How can a small helical binder grip a surface where exposed aromatic and aliphatic side chains lie among charged ones? It has to cover the nonpolar parts without stranding a charge away from water. The target here is a probable molybdenum cofactor guanylyltransferase from a Thermoprotei archaeon.

Target sequence: MKIMISCVVLAGGRSSRINKFYKAVLPLIDKPLIMWLFESLQPVVDEFIIVVRNESQRDELGKYLDNAVIVRDDERFGLSGPLVGALTGALKARAKIIFIVCCDQPFITPNVVLKTVGYCRNFEACVPRWPNGFLEPLTAAYRRKEYIDAVKKSLEGSQLKCIAPLRYLKTFYINVYELTHNPKITFYNINTMEDYRNAQDIAKEMLEDEAR

Starting minibinder: SYAESLEELIRQIYRFMSRLIAARSEEESREVARDALEVFGELKRRNSDPRIRAIISYLMEKAREFLEGGGALLPALYAALKEAVSELFELKRQ

Here is the predicted structure of the unmutated complex.
């Protein structure tokens, strides 16, 4: 029986811009960042839930995403940040398993989704871990209901870090090298103009390799 | 197909937009504009749809204005490229 997967894409918040540009619609080579992620993951997920901060972001994204649900952060929590965005997306999602990702990681692959989701058969969460111990809690698979409960507990305790819900979850930590041969590329983050320029080179190489 | 042709034009416009954003100097932006004039000139010659030809002509006009008038006109060129993408998406949906 096929496991249904809802992909929650975080596209709002304070770090949503680089030099006045909204990151999600920032052109990368021949398409916006969000489309790199959408086109990569669409074959392996059943729906996309895109979390934005405001109506301006919703309007900009609506031009590109016909089959996605776009939701705003729930202001009733009185807090902002990626954990609130992840909760908002998880509440809107319909599938039992969610995969969370940020729009600033455009190179995440289907294999990351499929492998992390696969561990959610026996665990409530599967979270990538770097050899130095750094975790990727917002590029990870969760059982939806359990994640919602864990985040609510964290927020009630004023624990706002993205790793805070993991103390309430039976978690499998997967080495990033089990997900990809080149995790520095696959998990590449775009936060600065220098990151963006490097991402142009990475993306150009990917497109040139596909043409061969 | 016609839809695939519009998609390729949209992708070309995005390529110029991304290069303008990544540019480190006005000279790099000028190189983008010169390349855009060449590519858009060829695309205009190969396209008979007057709506698409009008969009391409406007983009070429803005690129020439930037090359003539310098960095103060770069935001106008970028805005024109962004507007063109929106217009082409609308045509593609028809």
């Amino acid at each position: 029986m096929k496991i249904m997967i809802s992909c929650v894409v975080l596209a709002g918040g304070r770090s949503s811009r680089i030099n006045k540009f909204y990151k999600a619609v920032l052109p990368l080579i021949d398409k916006p960042l969000i489309m790199w992620l959408f086109e990569s993951l669409q074959p392996v997920v059943d729906e996309f839930i895109i979390v934005v901060r405001n109506e301006s972001q919703r309007d900009e994204l609506g031009k590109y995403l016909d089959n996605a649900v776009i939701v705003r952060d729930d202001e009733r929590f009185g807090l902002s940040g990626p954990l609130v965005g992840a909760l908002t997306g998880a509440l809107k999602a319909r599938a039992k398993i969610i995969f969370i990702v940020c729009c600033d990681q455009p190179f995440i692959t289907p294999n990351v989704v499929l492998k992390t989701v696969g561990y959610c058969r026996n665990f409530e969460a599967c979270v990538p871990r770097w050899p130095n111990g750094f975790l990727e809690p917002l590029t990870a698979a969760y059982r939806r209901k359990e994640y919602i409960d864990a985040v609510k507990k964290s927020l009630e305790g004023s624990q706002l870090k993205c790793i805070a819900p993991l103390r309430y979850l039976k978690t499998f930590y997967i080495n990033v090298y089990e997900l990809t041969h080149n995790p520095k590329i696959t998990f590449y983050n775009i936060n600065t103009m220098e990151d963006y320029r490097n991402a142009q080179d990475i993306a150009k190489e990917m497109l040139e390799d596909e043409a061969r | 197909s016609y839809a695939e042709s519009l998609e390729e034009l949209i992708r070309q416009i995005y390529r110029f937009m991304s290069r303008l954003i990544a540019a480190r100097s006005e000279e790099e932006s000028r190189e983008v504009a010169r390349d855009a004039l060449e590519v858009f000139g060829e695309l205009k010659r190969r396209n008979s749809d007057p709506r698409i030809r009008a969009i391409i002509s406007y983009l070429m006009e803005k690129a020439r204005e930037f090359l003539e008038g310098g960095g103060a006109l770069l935001p106008a060129l970028y805005a024109a490229l962004k507007e063109a993408v929106s217009e082409l998406f609308e045509l593609k949906r028809q």

All structures and effects described here come from computation, and none was measured at the bench. Each variant is built on the current lead, initially the starting design, and compared with it. Substitutions always refer to the binder.

## Positions 11, 82 and 89

What follows from Arg11Ile in helix 1, with Lys82Arg and Phe89Leu in helix 4? Predicted binding is greatly reduced. Ile11 cannot keep arginine's salt bridge to target Asp30, and binder Arg15 loses its own bridge to that residue. Leu89 still meets target Tyr64, while position 82 gives up a marginal contact with Glu60. Leaving Asp30 without these partners may be the cost, though no substitution is isolated.

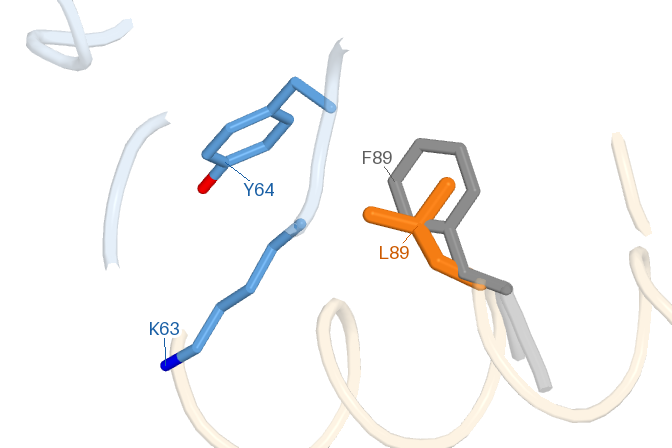
Phe89Leu beside target Lys63 and Tyr64, with the old side chain gray, the new one orange and target residues blue. These views use one predicted model apiece and draw its polar contacts as dashes; the text counts only contacts that most of the models share.

## Positions 18, 21 and 23

How does the design fare with Ser18Arg and Ile21Val in helix 1, plus Ala23Phe in the following loop? It is much less likely to bind, by the model, which finds no reliable placement for it. In the lead, Ser18 sits against target Pro27, Leu28 and Ile29 and hydrogen-bonds to the Ile29 backbone. Arginine may be too large there, but the other substitutions could contribute.

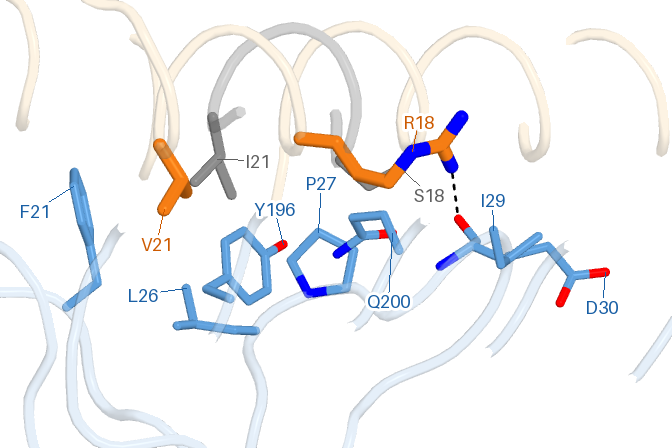
Ser18Arg and Ile21Val near target Phe21, Pro27, Ile29 and Tyr196.

## Positions 11, 14 and 17

What do Arg11Phe, Tyr14Phe and Met17Ile do to helix 1? The variant comes out far behind in the prediction, with no trustworthy complex to inspect. The original residues cover target Pro27 and the stretch from Asp30 to Pro32. Phenylalanine cannot replace the charge that Arg11 offers Asp30, which is one possible cause.

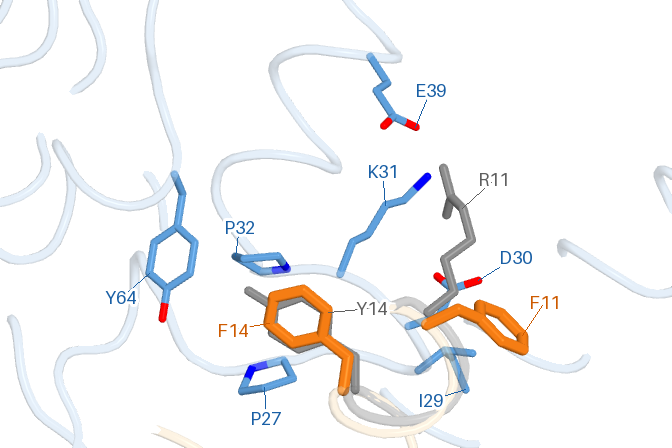
Tyr14Phe and Arg11Phe near target Pro27, Asp30, Lys31 and Pro32.

## Positions 14, 21 and 86

What happens when Tyr14Phe and Ile21Tyr in helix 1 join Ser86Asp in helix 4? Predicted binding is essentially unchanged. Phe14 keeps tyrosine's contacts and adds target Tyr64, suggesting the hydroxyl is dispensable. Tyr21 trades target Pro27 for Met193 and a hydrogen bond to the Ile18 backbone. Asp86 pairs with target Lys63, while binder Tyr78 leaves target Phe21. Gains and losses may cancel.

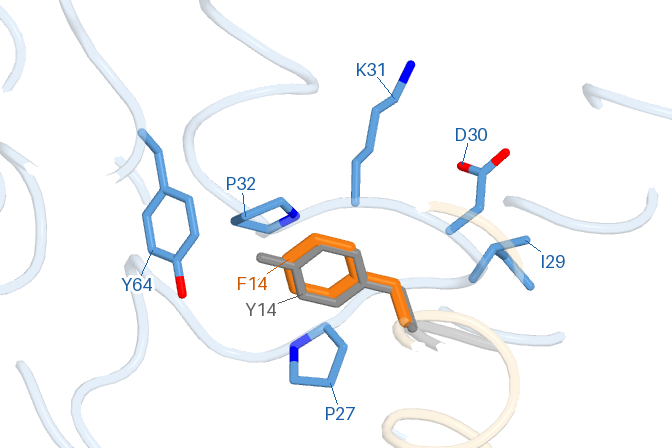
Tyr14Phe near target Pro27, Asp30, Lys31, Pro32 and Tyr64.

## Positions 11, 23 and 93

What is the effect of Arg11His, Ala23Glu and, at the end of helix 4, Arg93Asp? This is expected to be a far weaker binder, and its placement is uncertain. The substitutions remove Arg11's salt bridge to target Asp30 and the side chain of Arg93, which hydrogen-bonds to the target Lys63 backbone. The shift toward negative charge may suit poorly a site containing Asp30 and Asp66.

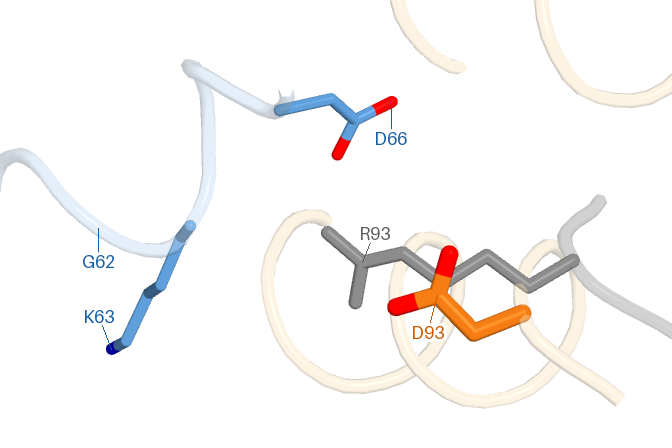
Arg93Asp near target Gly62, Lys63 and Asp66.

## Position 14

What does Tyr14Trp alone do in helix 1? Predicted binding is improved, and this variant becomes the current lead. Trp14 retains target Pro27, Asp30, Lys31 and Pro32 and extends to Met35 and Tyr64. Binder Val85 also meets Tyr64, and Arg11 gains a salt bridge to target Glu39. The larger indole ring probably covers this patch more completely.

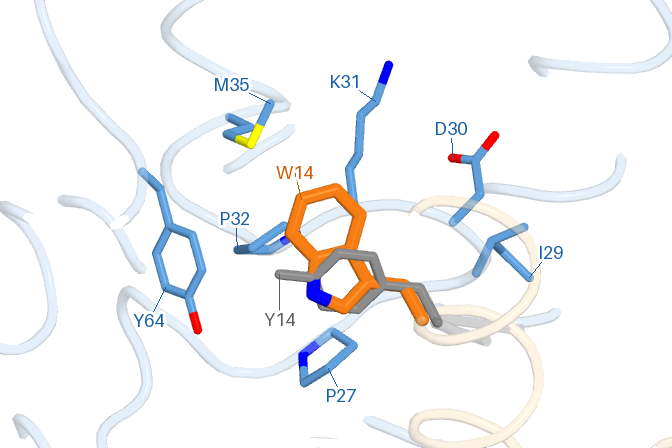
Tyr14Trp near target Pro27, Pro32, Met35 and Tyr64.

## Positions 15, 24 and 82

How do Arg15Lys in helix 1, Arg24Ile in the loop and Lys82Glu in helix 4 affect the new lead? Predicted binding drops sharply, and no dependable arrangement emerges. In the lead, these residues form salt bridges with target Asp30, Glu194 and Glu60, respectively. Lys15 keeps its charge, but Ile24 has none and Glu82 would face another acid, so disrupted charge pairing is a plausible explanation.

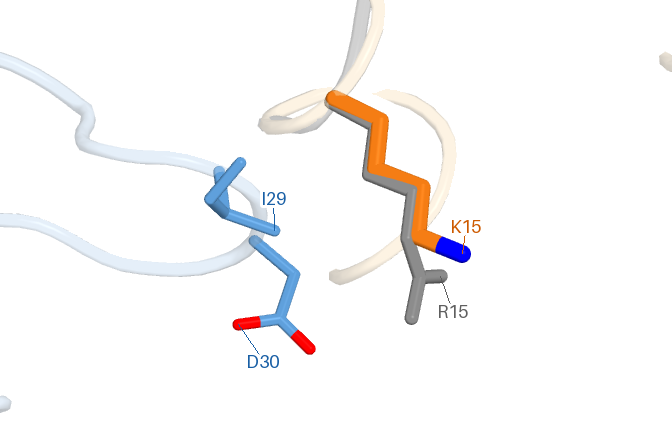
Arg15Lys beside target Ile29 and Asp30.

## Position 89

What comes of Phe89Tyr in helix 4? The prediction is about level with the current lead, which stays. Either ring rests against target Tyr64, so the hydroxyl appears to add little. A few contacts lapse elsewhere, including binder Trp14 with target Met35 and binder Arg24 with target Glu194, without evident cost.

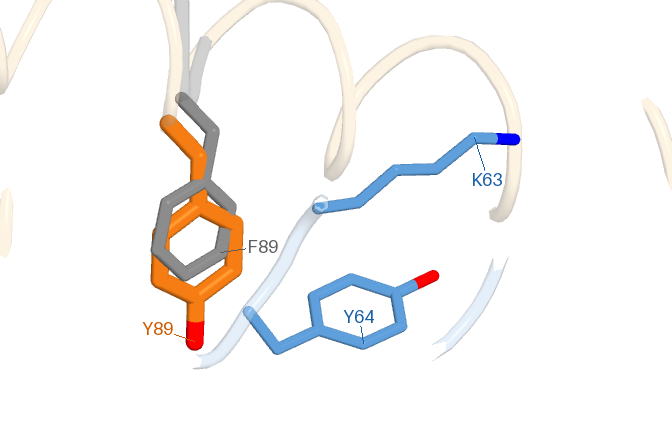
Phe89Tyr beside target Lys63 and Tyr64.

## Position 21

How does Ile21Val fare by itself in helix 1? Predicted binding hardly moves, and the lead is retained. The shorter valine loses target Leu26 and Met193 but still touches Phe21, Pro27 and Tyr196, which seems sufficient. This points toward Ser18Arg or Ala23Phe as the trouble in the earlier variant containing Val21.

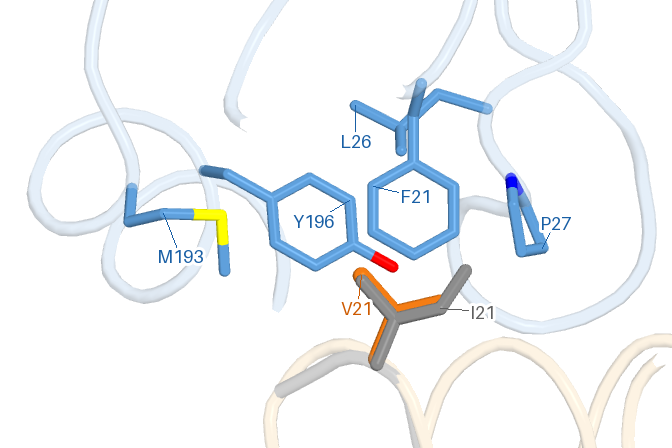
Ile21Val among target Phe21, Leu26, Pro27, Met193 and Tyr196.

## Positions 11, 21 and 89

What results from Arg11Tyr and Ile21Met in helix 1, with Phe89Gln in helix 4? The variant falls well behind in the prediction. Tyr11 touches target Asp30 but cannot form salt bridges with it or Glu39, and binder Arg15 again loses its bridge. Met21 misses target Pro27 and Met193, and polar Gln89 only grazes Tyr64. Both charge pairing and nonpolar coverage suffer, and either could matter.

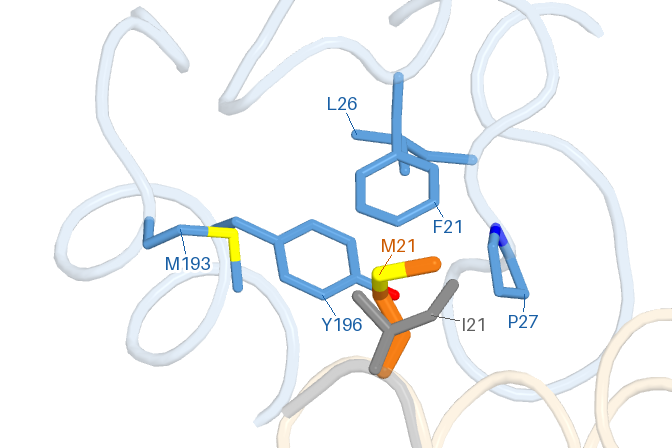
Ile21Met among target Phe21, Leu26, Pro27, Met193 and Tyr196.

## Positions 11, 21 and 93

Where do Arg11Asn and Ile21Trp in helix 1, with Arg93Tyr in helix 4, leave the design? By the model it is far less likely to bind, with no settled position on the target. The lead's Arg11 pairs with target Asp30 and Glu39, and its Arg93 with Asp66; neutral replacements cannot do so. Trp21 might also crowd its site, although tyrosine was accommodated there.

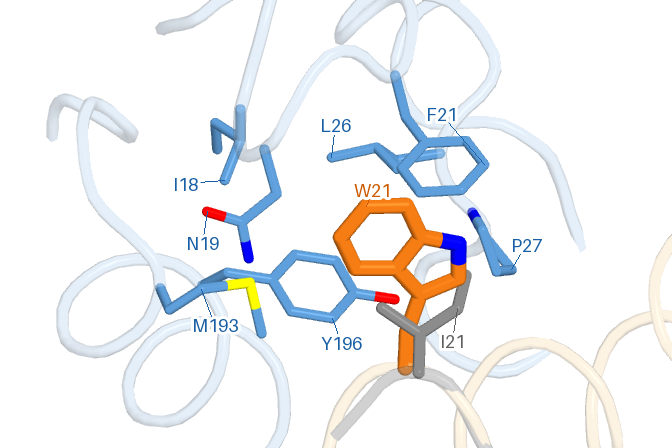
Ile21Trp near target Phe21, Leu26, Pro27 and Tyr196.

## Positions 21, 78 and 89

What happens when Ile21Val in helix 1 is combined with Tyr78Leu and Phe89Tyr in helix 4? This is expected to be a stronger binder, and all three substitutions pass into the current lead. Val21 and Tyr89 keep the contacts they made singly, while Leu78 gives up tyrosine's contact with target Phe21. Binder Ser18 gains a side-chain hydrogen bond to target Gln200, and Ala23 a backbone one to Arg197. Arg11 loses its salt bridges but also its unfavorable closeness to target Lys31.

The binder may be settling differently. Since the other two substitutions were neutral alone, Tyr78Leu or the combination could be responsible; the contacts do not decide it.

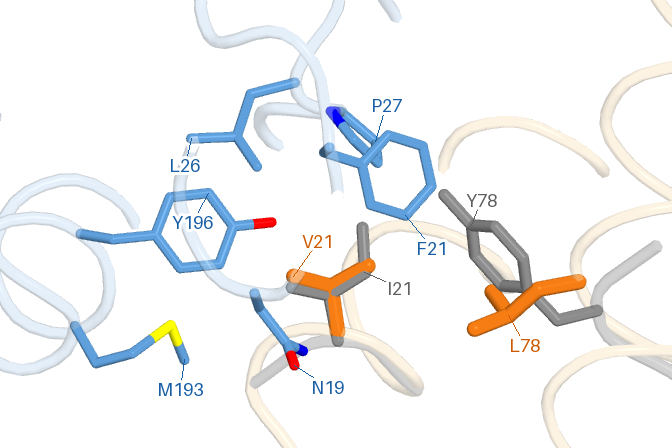
Ile21Val and Tyr78Leu near target Asn19, Phe21, Pro27 and Tyr196.

## Positions 29, 38 and 86

What do Ser29Ala and Glu38Arg in helix 2 do alongside Ser86Ala in helix 4? Predicted binding stays much the same, so none is kept. Binder positions 29 and 38 have no lasting contact with the target, which may explain why even a charge reversal passes unnoticed. Ala86 sits somewhat more firmly against target Lys63.

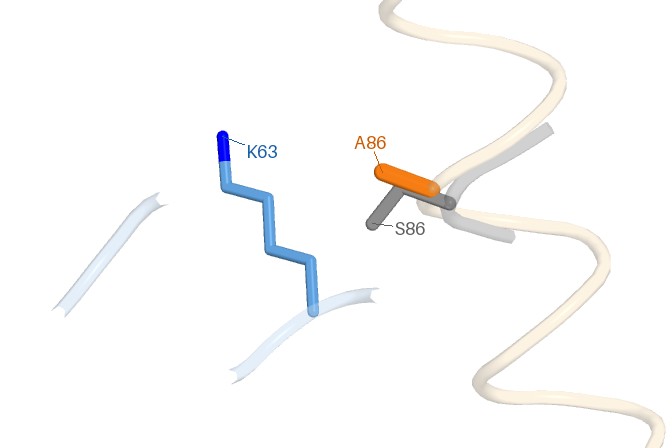
Ser86Ala beside target Lys63.

## Position 89 again

What is the effect of Tyr89Phe, a reversion in helix 4? The variant roughly ties in the prediction, and Tyr89 stays. Phe89 touches target Lys63 and Asp66 as well as Tyr64, and binder Arg93 moves its hydrogen bond from the Lys63 backbone to that of Leu65. The two rings again look interchangeable.

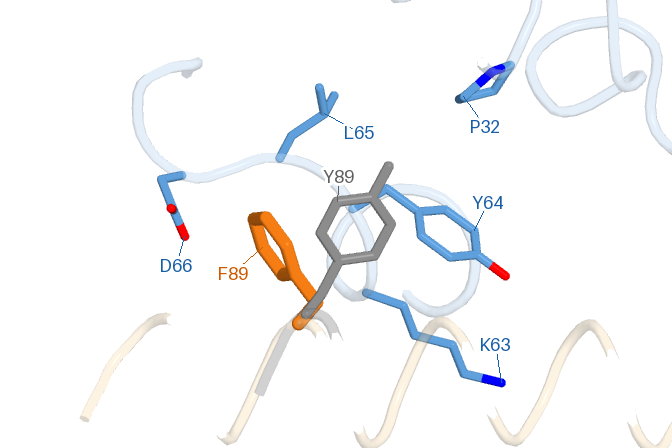
Tyr89Phe near target Lys63, Tyr64, Leu65 and Asp66.

## Positions 22, 24 and 85

How do Ala22Val in helix 1, Arg24Lys in the loop and Val85Ile in helix 4 fare together? Predicted binding is reduced. Val22 adds contact with target Arg197 and Gln200, Lys24 still lies against Arg197, and Ile85 keeps Tyr64. However, binder Ala23 loses its backbone hydrogen bond to Arg197. Extra bulk may displace the end of helix 1, though the cause is not isolated.

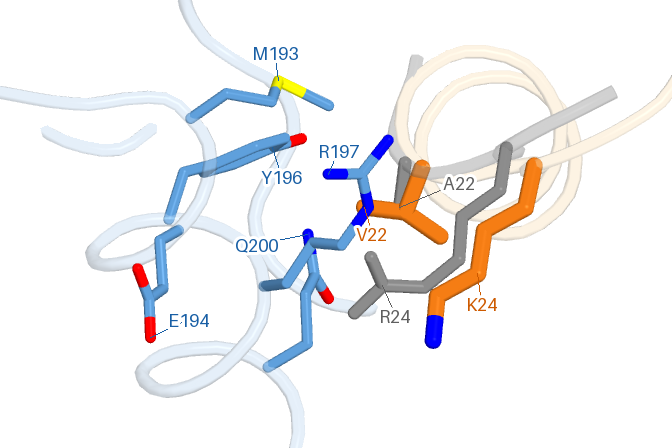
Ala22Val and Arg24Lys near target Tyr196, Arg197 and Gln200.

## Position 86

What does Ser86Ala do alone in helix 4? Predicted binding is about the same, and serine stays. Both residues merely brush target Lys63. The hydrogen bonds from binder Ser18 to target Gln200 and from Ala23 to Arg197 disappear, which cautions against using either to explain earlier outcomes.

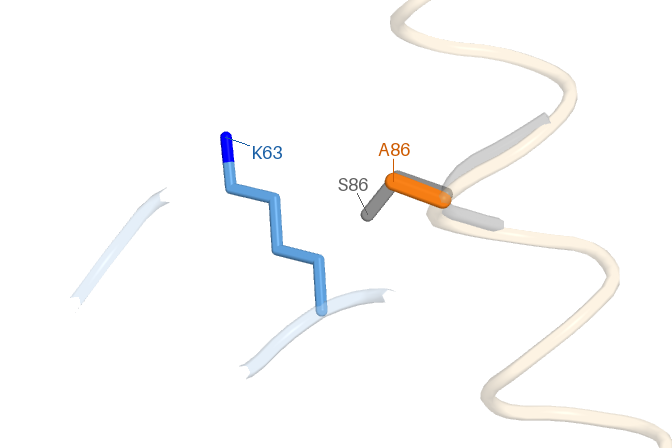
Ser86Ala next to target Lys63.

## Position 2

What follows from Tyr2Leu at the start of helix 1? The prediction shows no real difference, and the lead stands. Neither side chain makes steady contact with the target, so the ring appears to contribute little to the interface.

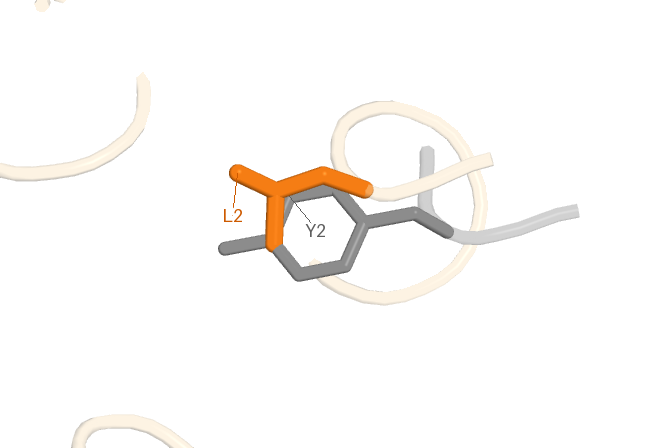
Tyr2Leu, with no target residue close enough to be drawn.

## What the target wants

The best design carries Tyr14Trp, Ile21Val, Tyr78Leu and Phe89Tyr. It comes out far ahead of the start in the prediction, with a confidently modelled interface.

Final sequence: SYAESLEELIRQIWRFMSRLVAARSEEESREVARDALEVFGELKRRNSDPRIRAIISYLMEKAREFLEGGGALLPALLAALKEAVSELYELKRQ

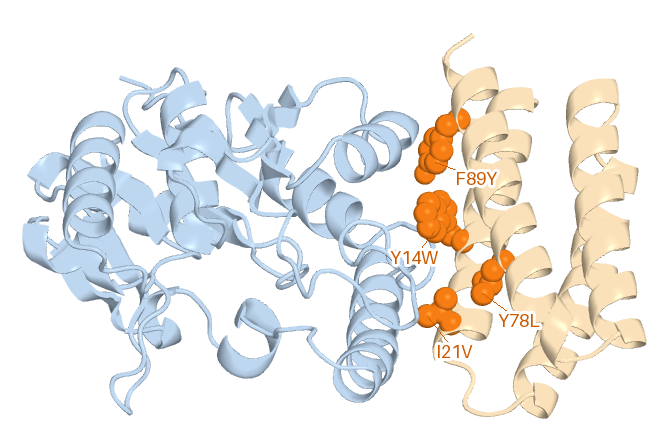
The final complex, with the target pale blue, the binder pale orange and side chains that differ from the start as orange spheres.

The predictions favor a binder whose helix 1 follows the target loop from Pro27 to Pro32. Binder position 14 wants a broad aromatic ring, and tryptophan there is the only substitution shown to help alone. Position 21 accepts isoleucine or valine against target Phe21, Pro27 and Tyr196. Small residues appear to suit positions 18 and 22, where Ser18 hydrogen-bonds to the target Ile29 backbone and Ala22 lies against Tyr196. On helix 4, Val85 and either phenylalanine or tyrosine at 89 cover target Tyr64.

Around these contacts, the predictions favor positive side chains facing the target's acids: Arg15 with Asp30, Lys82 with Glu60 and Arg93 with Asp66. Arg11 also seems worth keeping, since every variant replacing it falls far behind, although its salt bridges are absent from the final model.

The changes to avoid are removing or reversing these charges and adding bulk at positions 18, 22 or 23, with the caveat that each was tried only alongside other substitutions. The changes tried at positions 2, 29, 38 and 86 make little difference to predicted binding.